The starting design is a 65-residue minibinder that lays its second and third helices against a TerB family tellurite resistance protein from an Ignavibacteria bacterium. Nothing is measured in the laboratory, so every structure and outcome here is a computed prediction.

Target: MFTQDESNYLRGLIILAAVDRDITESERRFIMDIGKKLGFERRYCAESIEGVLNNEYLDQTIPVFSNPNTAEKFLQDCYRLAMVDNQLNFKEASWINVVAINNNILHVEFMEDS

Starting design: SLVAILASFTNILPPREFFILYLIIHSILLKKYERKEKEGDKEAEEVERELNKVIRIYFDFAKRN

The predicted pose of the binder on its target:
């Protein structure tokens, strides 16, 4: 059984990747890897990605995490995902910034890029 | 300009304060972009370029820190 934070984590990454309505293979692989680490089945993650892309079942609510450490880690992964193809998109950054504001993240250190 | 302001603080502000400045500047530019685009004003393209520069400045900062 998955918590709301875990479900929001996976959903949030998919929404971010789909902001321009196309998910690259590199972004898909990144999302699939995170989903596996969270304990989601590979098939569930793949179907979730397709569901967002097809607008079949889309909750676009800004994720708010109950655990601030999870919120910080989520934002780090958002930046990693947004830069996986070395192409920073202002719509992606805007979404990430709204997430940070809604989770009260004002002292996050993004130090894991080395 | 707002882009120049952010760039000037890259080596001055600690990470937390730089992030806050980035959020403020990005929010201002995003609101300007949305207004210009809704009005059909061609200046929206220039604001989009400013947004992309601000985002690049922050990301380059975050990679280093």
């Amino acid at each position: 059984m998955f918590t709301q934070d875990e479900s929001n984590y996976l959903r949030g990454l998919i929404i971010l990747a789909a902001v321009d309505r196309d998910i690259t293979e590199s972004e898909r692989r990144f999302i699939m890897d995170i989903g596996k680490k969270l304990g989601f089945e590979r098939r569930y993650c793949a179907e979730s990605i397709e569901g967002v892309l097809n607008n079949e079942y889309l909750d676009q609510t800004i994720p708010v995490f109950s655990n601030p450490n999870t919120a910080e880690k989520f934002l780090q992964d958002c930046y990693r995902l947004a830069m996986v193809d070395n192409q920073l998109n202002f719509k992606e950054a805007s979404w990430i910034n709204v997430v940070a504001i809604n989770n009260n993240i004002l002292h996050v250190e993004f130090m894991e890029d080395s | 300009s707002l882009v120049a302001i952010l760039a000037s603080f890259t080596n001055i502000l600690p990470p937390r304060e730089f992030f806050i400045l980035y959020l403020i500047i990005h929010s201002i530019l995003l609101k300007k972009y949305e207004r210009k685009e809704k009005e059909g004003d061609k200046e929206a393209e220039e604001v989009e370029r400013e947004l992309n520069k601000v985002i690049r400045i922050y990301f380059d900062f975050a990679k280093r820190n």

On binder helix 2, Y22 and H26 hydrogen-bond to target N97, while R16 rests on target L106. Binder Y33, E48, L51 and I55 gather around target F90. Further along helix 3, Y58 meets target Y79 and F59 meets target M83. Each candidate is built from and compared with the best design so far, the incumbent.

The first candidate changes Y to R at position 33, where the helix 2 tyrosine lies against target F90. The model rates this binder as likely looser than the incumbent and cannot place it reliably. A flexible, charged side chain may cover the phenyl ring less well than an aromatic one.

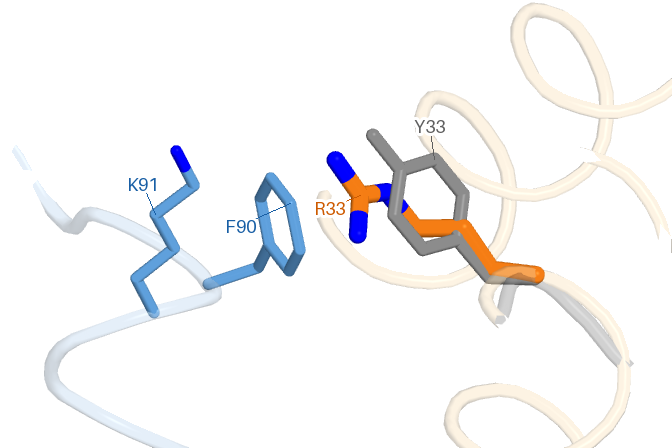
Y to R at position 33, overlaid on the incumbent's pose near target F90 and K91, with the old side chain gray, the new one orange and target residues blue. Here and below, any dashes link polar atoms that lie close in one sampled model; the discussion ignores those that don't recur across predictions.

The next combines L to Q at position 23 with R to K at position 56. L23 touches target N97, whereas R56 on helix 3 has no persistent contact. The result is a predicted loss of affinity. No dependable pose emerges. Putting a polar amide in place of an interface leucine is a plausible cause, but the replacements are not separated.

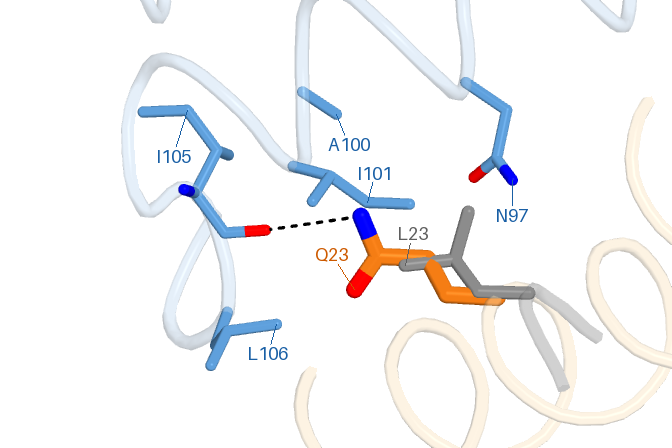
L to Q at position 23, with target N97, A100, I101 and L106.

H to F at position 26 replaces the helix 2 histidine that touches target S94 and hydrogen-bonds to N97. Modelling suggests that the binder gains a great deal of affinity, and this candidate becomes the incumbent. F26 lies across target F90, A93 and S94, and binder P15 now reaches target H107. Burying a larger, nonpolar ring apparently outweighs the lost hydrogen bond.

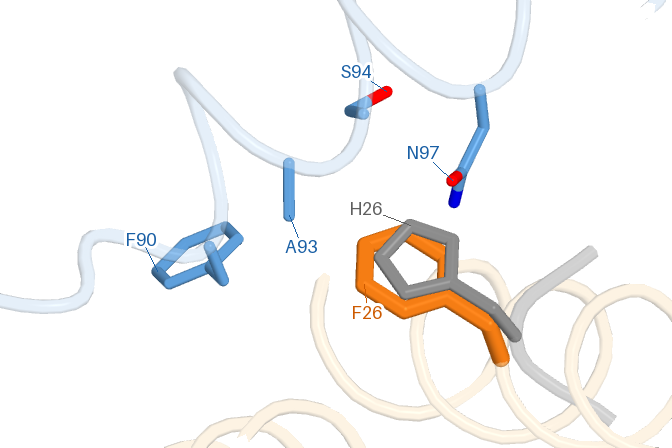
H to F at position 26, with target F90, A93, S94 and N97.

E to K at position 45 and K to E at position 53 reverse two helix 3 charges, neither in regular contact with the target. Predicted binding strength seems about level with the incumbent's, and the incumbent stays. The new residues also stay clear of the target, which probably explains the tolerance.

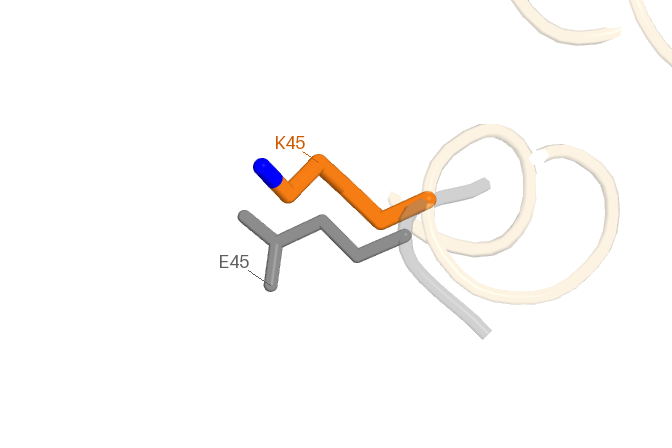
E to K at position 45, with no target residue near enough to draw.

Y to F at position 22 removes the hydroxyl from a tyrosine that both leans on and hydrogen-bonds to target N97. This binder is predicted to be much looser than the incumbent, and its placement is uncertain. Since the ring remains, the missing hydrogen bond is the likely cause.

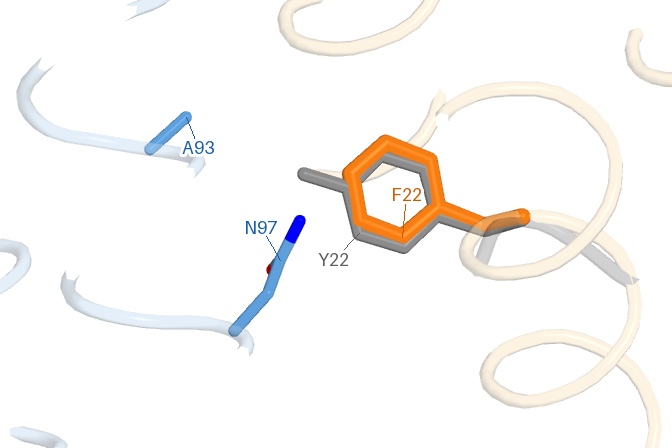
Y to F at position 22, overlaid on the incumbent's pose near target A93 and N97.

L to V at position 51 shortens a helix 3 side chain that abuts target F90. Computed affinity falls. V51 still touches F90, so the contacts alone do not explain the loss. Valine may fit less snugly, and its branching near the backbone suits a helix less well.

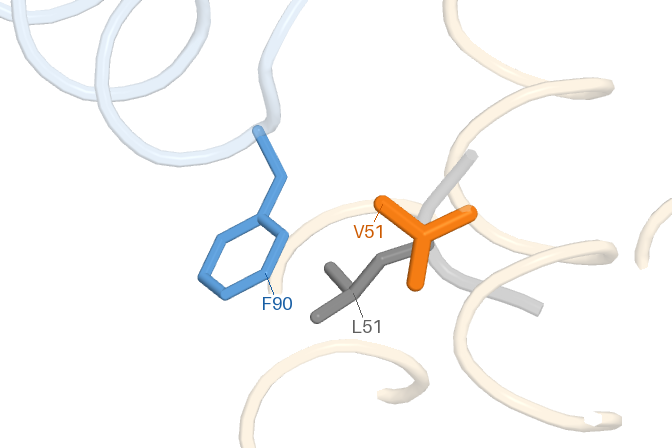
L to V at position 51, with target F90.

F to M at position 19 and F to I at position 26 remove two rings from helix 2. F19 covers target A100 and L106, and F26 covers target F90, A93 and S94. In the model, the binder loses much of its affinity. It adopts a different pose, with M19 at target E72 and I26 only grazing N97. The rings may help seat the helix, though their individual shares are unknown.

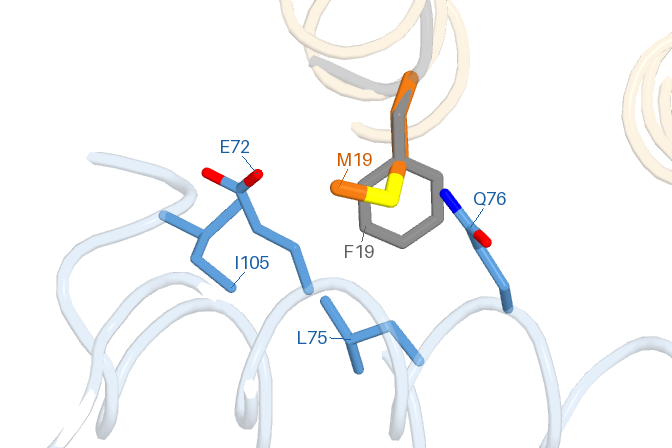
F to M at position 19, with the old binder overlaid on the new pose near target E72, L75, Q76 and I105.

Y to Q at position 22 puts an amide in place of the tyrosine that engages target N97. Binding is expected to be weaker than the incumbent's. Q22 keeps a hydrogen bond to N97 but loses the packing. Alongside the larger loss with phenylalanine, this suggests that the polar group matters most and the ring adds to it.

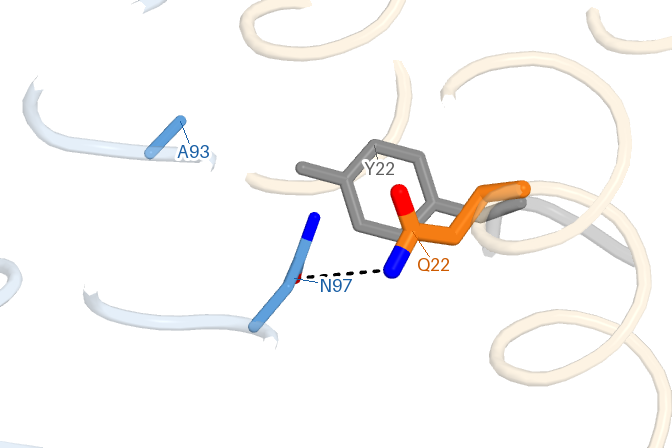
Y to Q at position 22, with target A93 and N97.

R to A at position 16 and L to A at position 51 trim side chains touching target L106 and F90, respectively. The model makes this binder far looser than the incumbent. A16 meets target H107 instead, and A51 still touches F90. Binder F19 and Y58 pick up target H107 and Y79, while L23 loses target I101. Thinner packing at position 51 would agree with the valine result, but position 16 may also contribute.

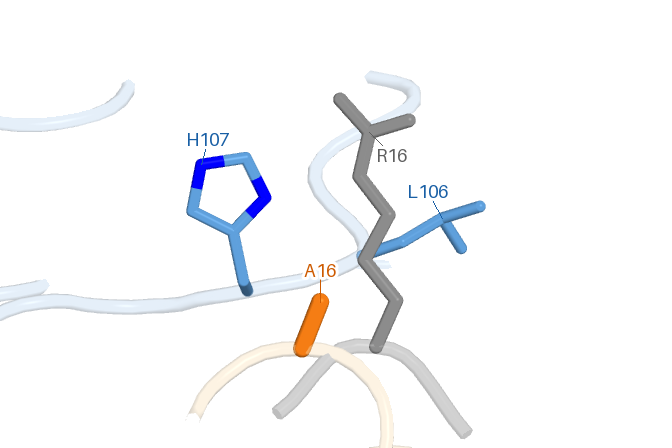
R to A at position 16, with target L106 and H107.

Another candidate pairs R to E at position 16 with N to R at position 52. R16 rests on target L106, and N52 on helix 3 only brushes target L88 and F90. The outcome is a large predicted gain in affinity, and both replacements enter the incumbent. E16 keeps L106, and R52 just skims L88. Binder Y58 gains contact with target Y79, while F59 gains target L88 and A93 and leaves F110. Helix 3 may be better seated, but the contacts of the new residues do not explain the gain, and neither can be credited alone.

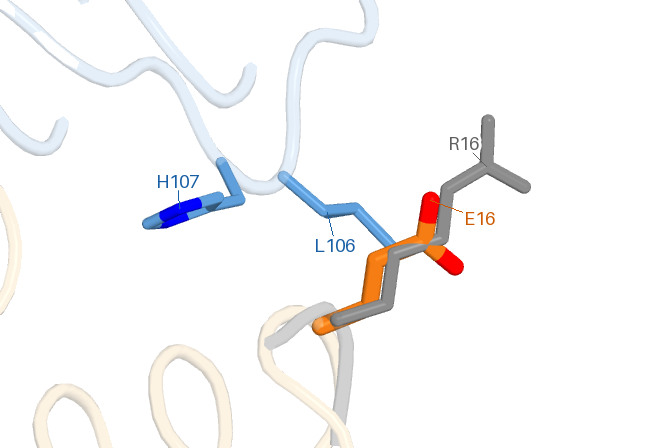
R to E at position 16, with target L106 and H107.

K to V at position 63 alters a residue in the binder's terminal loop that lies on target F110. Modelling indicates that the binder loses affinity. The pose shifts, bringing V63 onto target Y79, R80 and M83 and binder A62 to target Q76 and Y79. Binder P15 and Y58 lose their links to target H107, and F19 leaves target L106. The new contacts apparently do not make up for a weakened hold on this target loop.

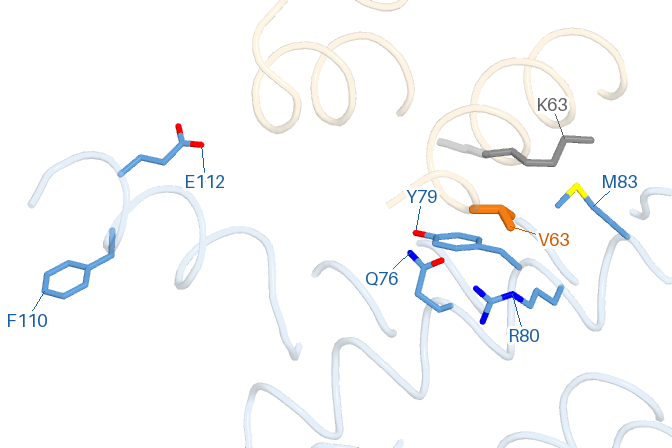
K to V at position 63, with target Y79, R80, M83 and F110.

A to L at position 62 enlarges a residue at the end of helix 3 that nestles against target F110 and shares a backbone hydrogen bond with it. Predicted binding strength is far below the incumbent's, and the model settles on no reliable pose. Leucine probably crowds a site where the two backbones must approach closely.

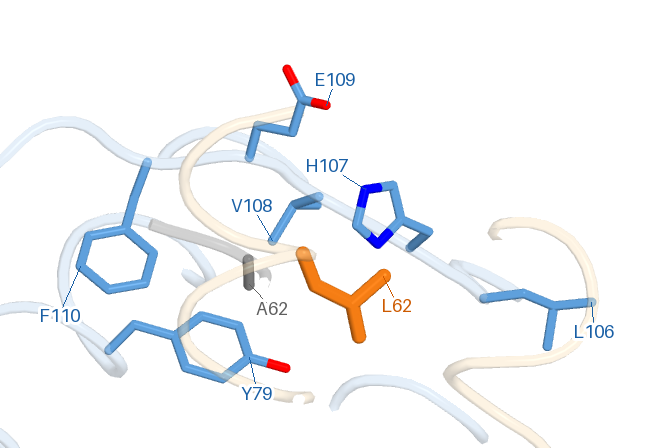
A to L at position 62, overlaid on the incumbent's pose near target Y79, V108 and F110.

F to A at position 61 removes the helix 3 ring that sits against target H107. The binder is computed to be much looser than the incumbent, with no well-defined placement. A methyl group presumably cannot replace the broad contact between two rings.

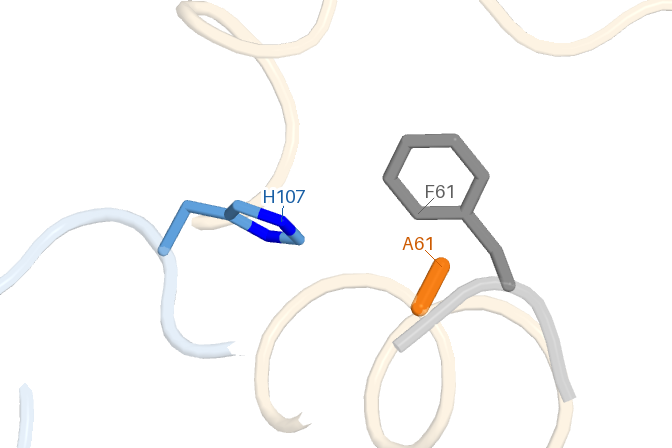
F to A at position 61, overlaid on the incumbent's pose near target H107.

F to I at position 59 accompanies F to Y at position 61. F59 fills a largely nonpolar patch of target Y79, M83, L88, A93 and I96, and F61 touches target H107. Predicted affinity drops sharply. I59 keeps only Y79 and L88, and Y61 has no lasting contact. Binder Y58 trades its hydrogen bond with target H107 for one with the V108 backbone, and A62 loses its backbone bond to target F110. An underfilled patch, the added hydroxyl or both could be responsible.

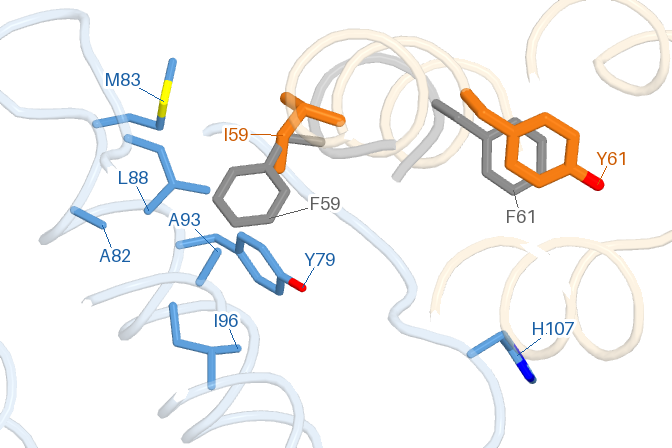
F to I at position 59 and F to Y at position 61, with target Y79, M83, L88, I96 and H107.

F to T at position 61 swaps the ring beside target H107 for a small polar group. The model suggests that the binder loses substantial affinity, and it yields no trustworthy pose. All three substitutes tried here appear in poorer candidates, consistent with a preference for a large, wholly nonpolar ring, although tyrosine is not tested alone.

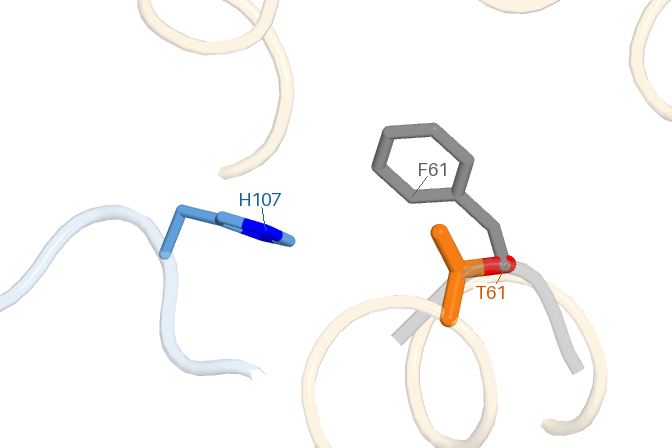
F to T at position 61, overlaid on the incumbent's pose near target H107.

L to M at position 23 comes with I to Y at position 55. L23 touches target N97 and I101, and I55 on helix 3 fits among target L88, F90 and A93. Expected binding strength is far lower than the incumbent's. The binder docks differently: M23 keeps only I101, while Y55 hydrogen-bonds to target N97 and meets L106 and F110. Tyrosine may be too bulky for the original site, though a role for methionine is not excluded.

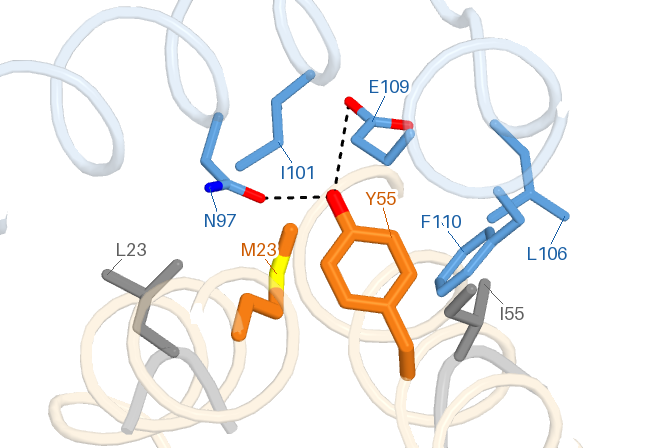
I to Y at position 55 and L to M at position 23, with the old binder overlaid on the new pose near target N97, I101, L106 and F110.

L to W at position 30 and E to R at position 48 change residues that flank target F90 from helices 2 and 3. This binder is predicted to be much looser than the incumbent, and its pose is unresolved. Two larger side chains may overcrowd F90, and the charge reversal could also matter.

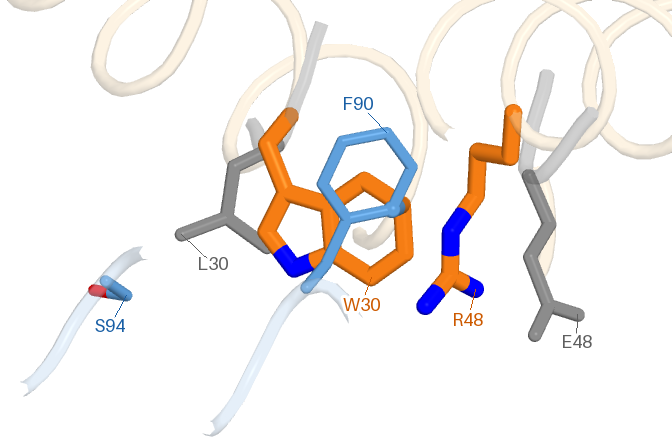
L to W at position 30 and E to R at position 48, with target F90 and S94.

The best design overall carries H to F at position 26, R to E at position 16 and N to R at position 52. It is predicted to bind far more tightly than the start, and its interface is modelled with confidence.

Final design: SLVAILASFTNILPPEEFFILYLIIFSILLKKYERKEKEGDKEAEEVERELRKVIRIYFDFAKRN

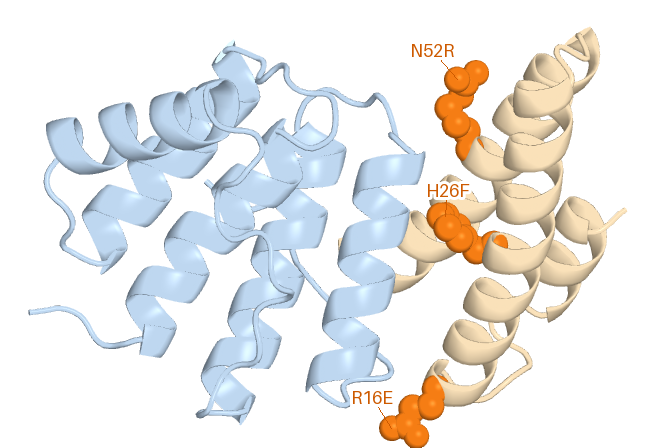
The final complex, with the target pale blue, the binder pale orange and side chains that differ from the start as orange spheres.

The predictions favor close, mostly nonpolar packing on the target's helical face. Binder F26 covers target A93 and S94, and Y33 and L51 flank target F90. Less certain, because they are changed only in pairs, are the apparent preferences for phenylalanine at binder positions 19 and 59 and for aliphatic side chains at 23, 30 and 55. Target N97 is best served by Y22, which offers both a ring and a hydrogen bond.

Along the target loop from L106 to F110, the predictions favor binder F61 against H107, a small A62 that allows backbone pairing with F110, and a long K63 beside it; binder R64 also forms a salt bridge with target E109. E16 and R52 are favored as a pair. The changes to avoid are shrinking the contact rings or L51, removing the Y22 hydroxyl, and adding bulk at position 62 or, probably, around target F90. Binder positions 45 and 53, away from the interface, appear to tolerate a joint charge swap.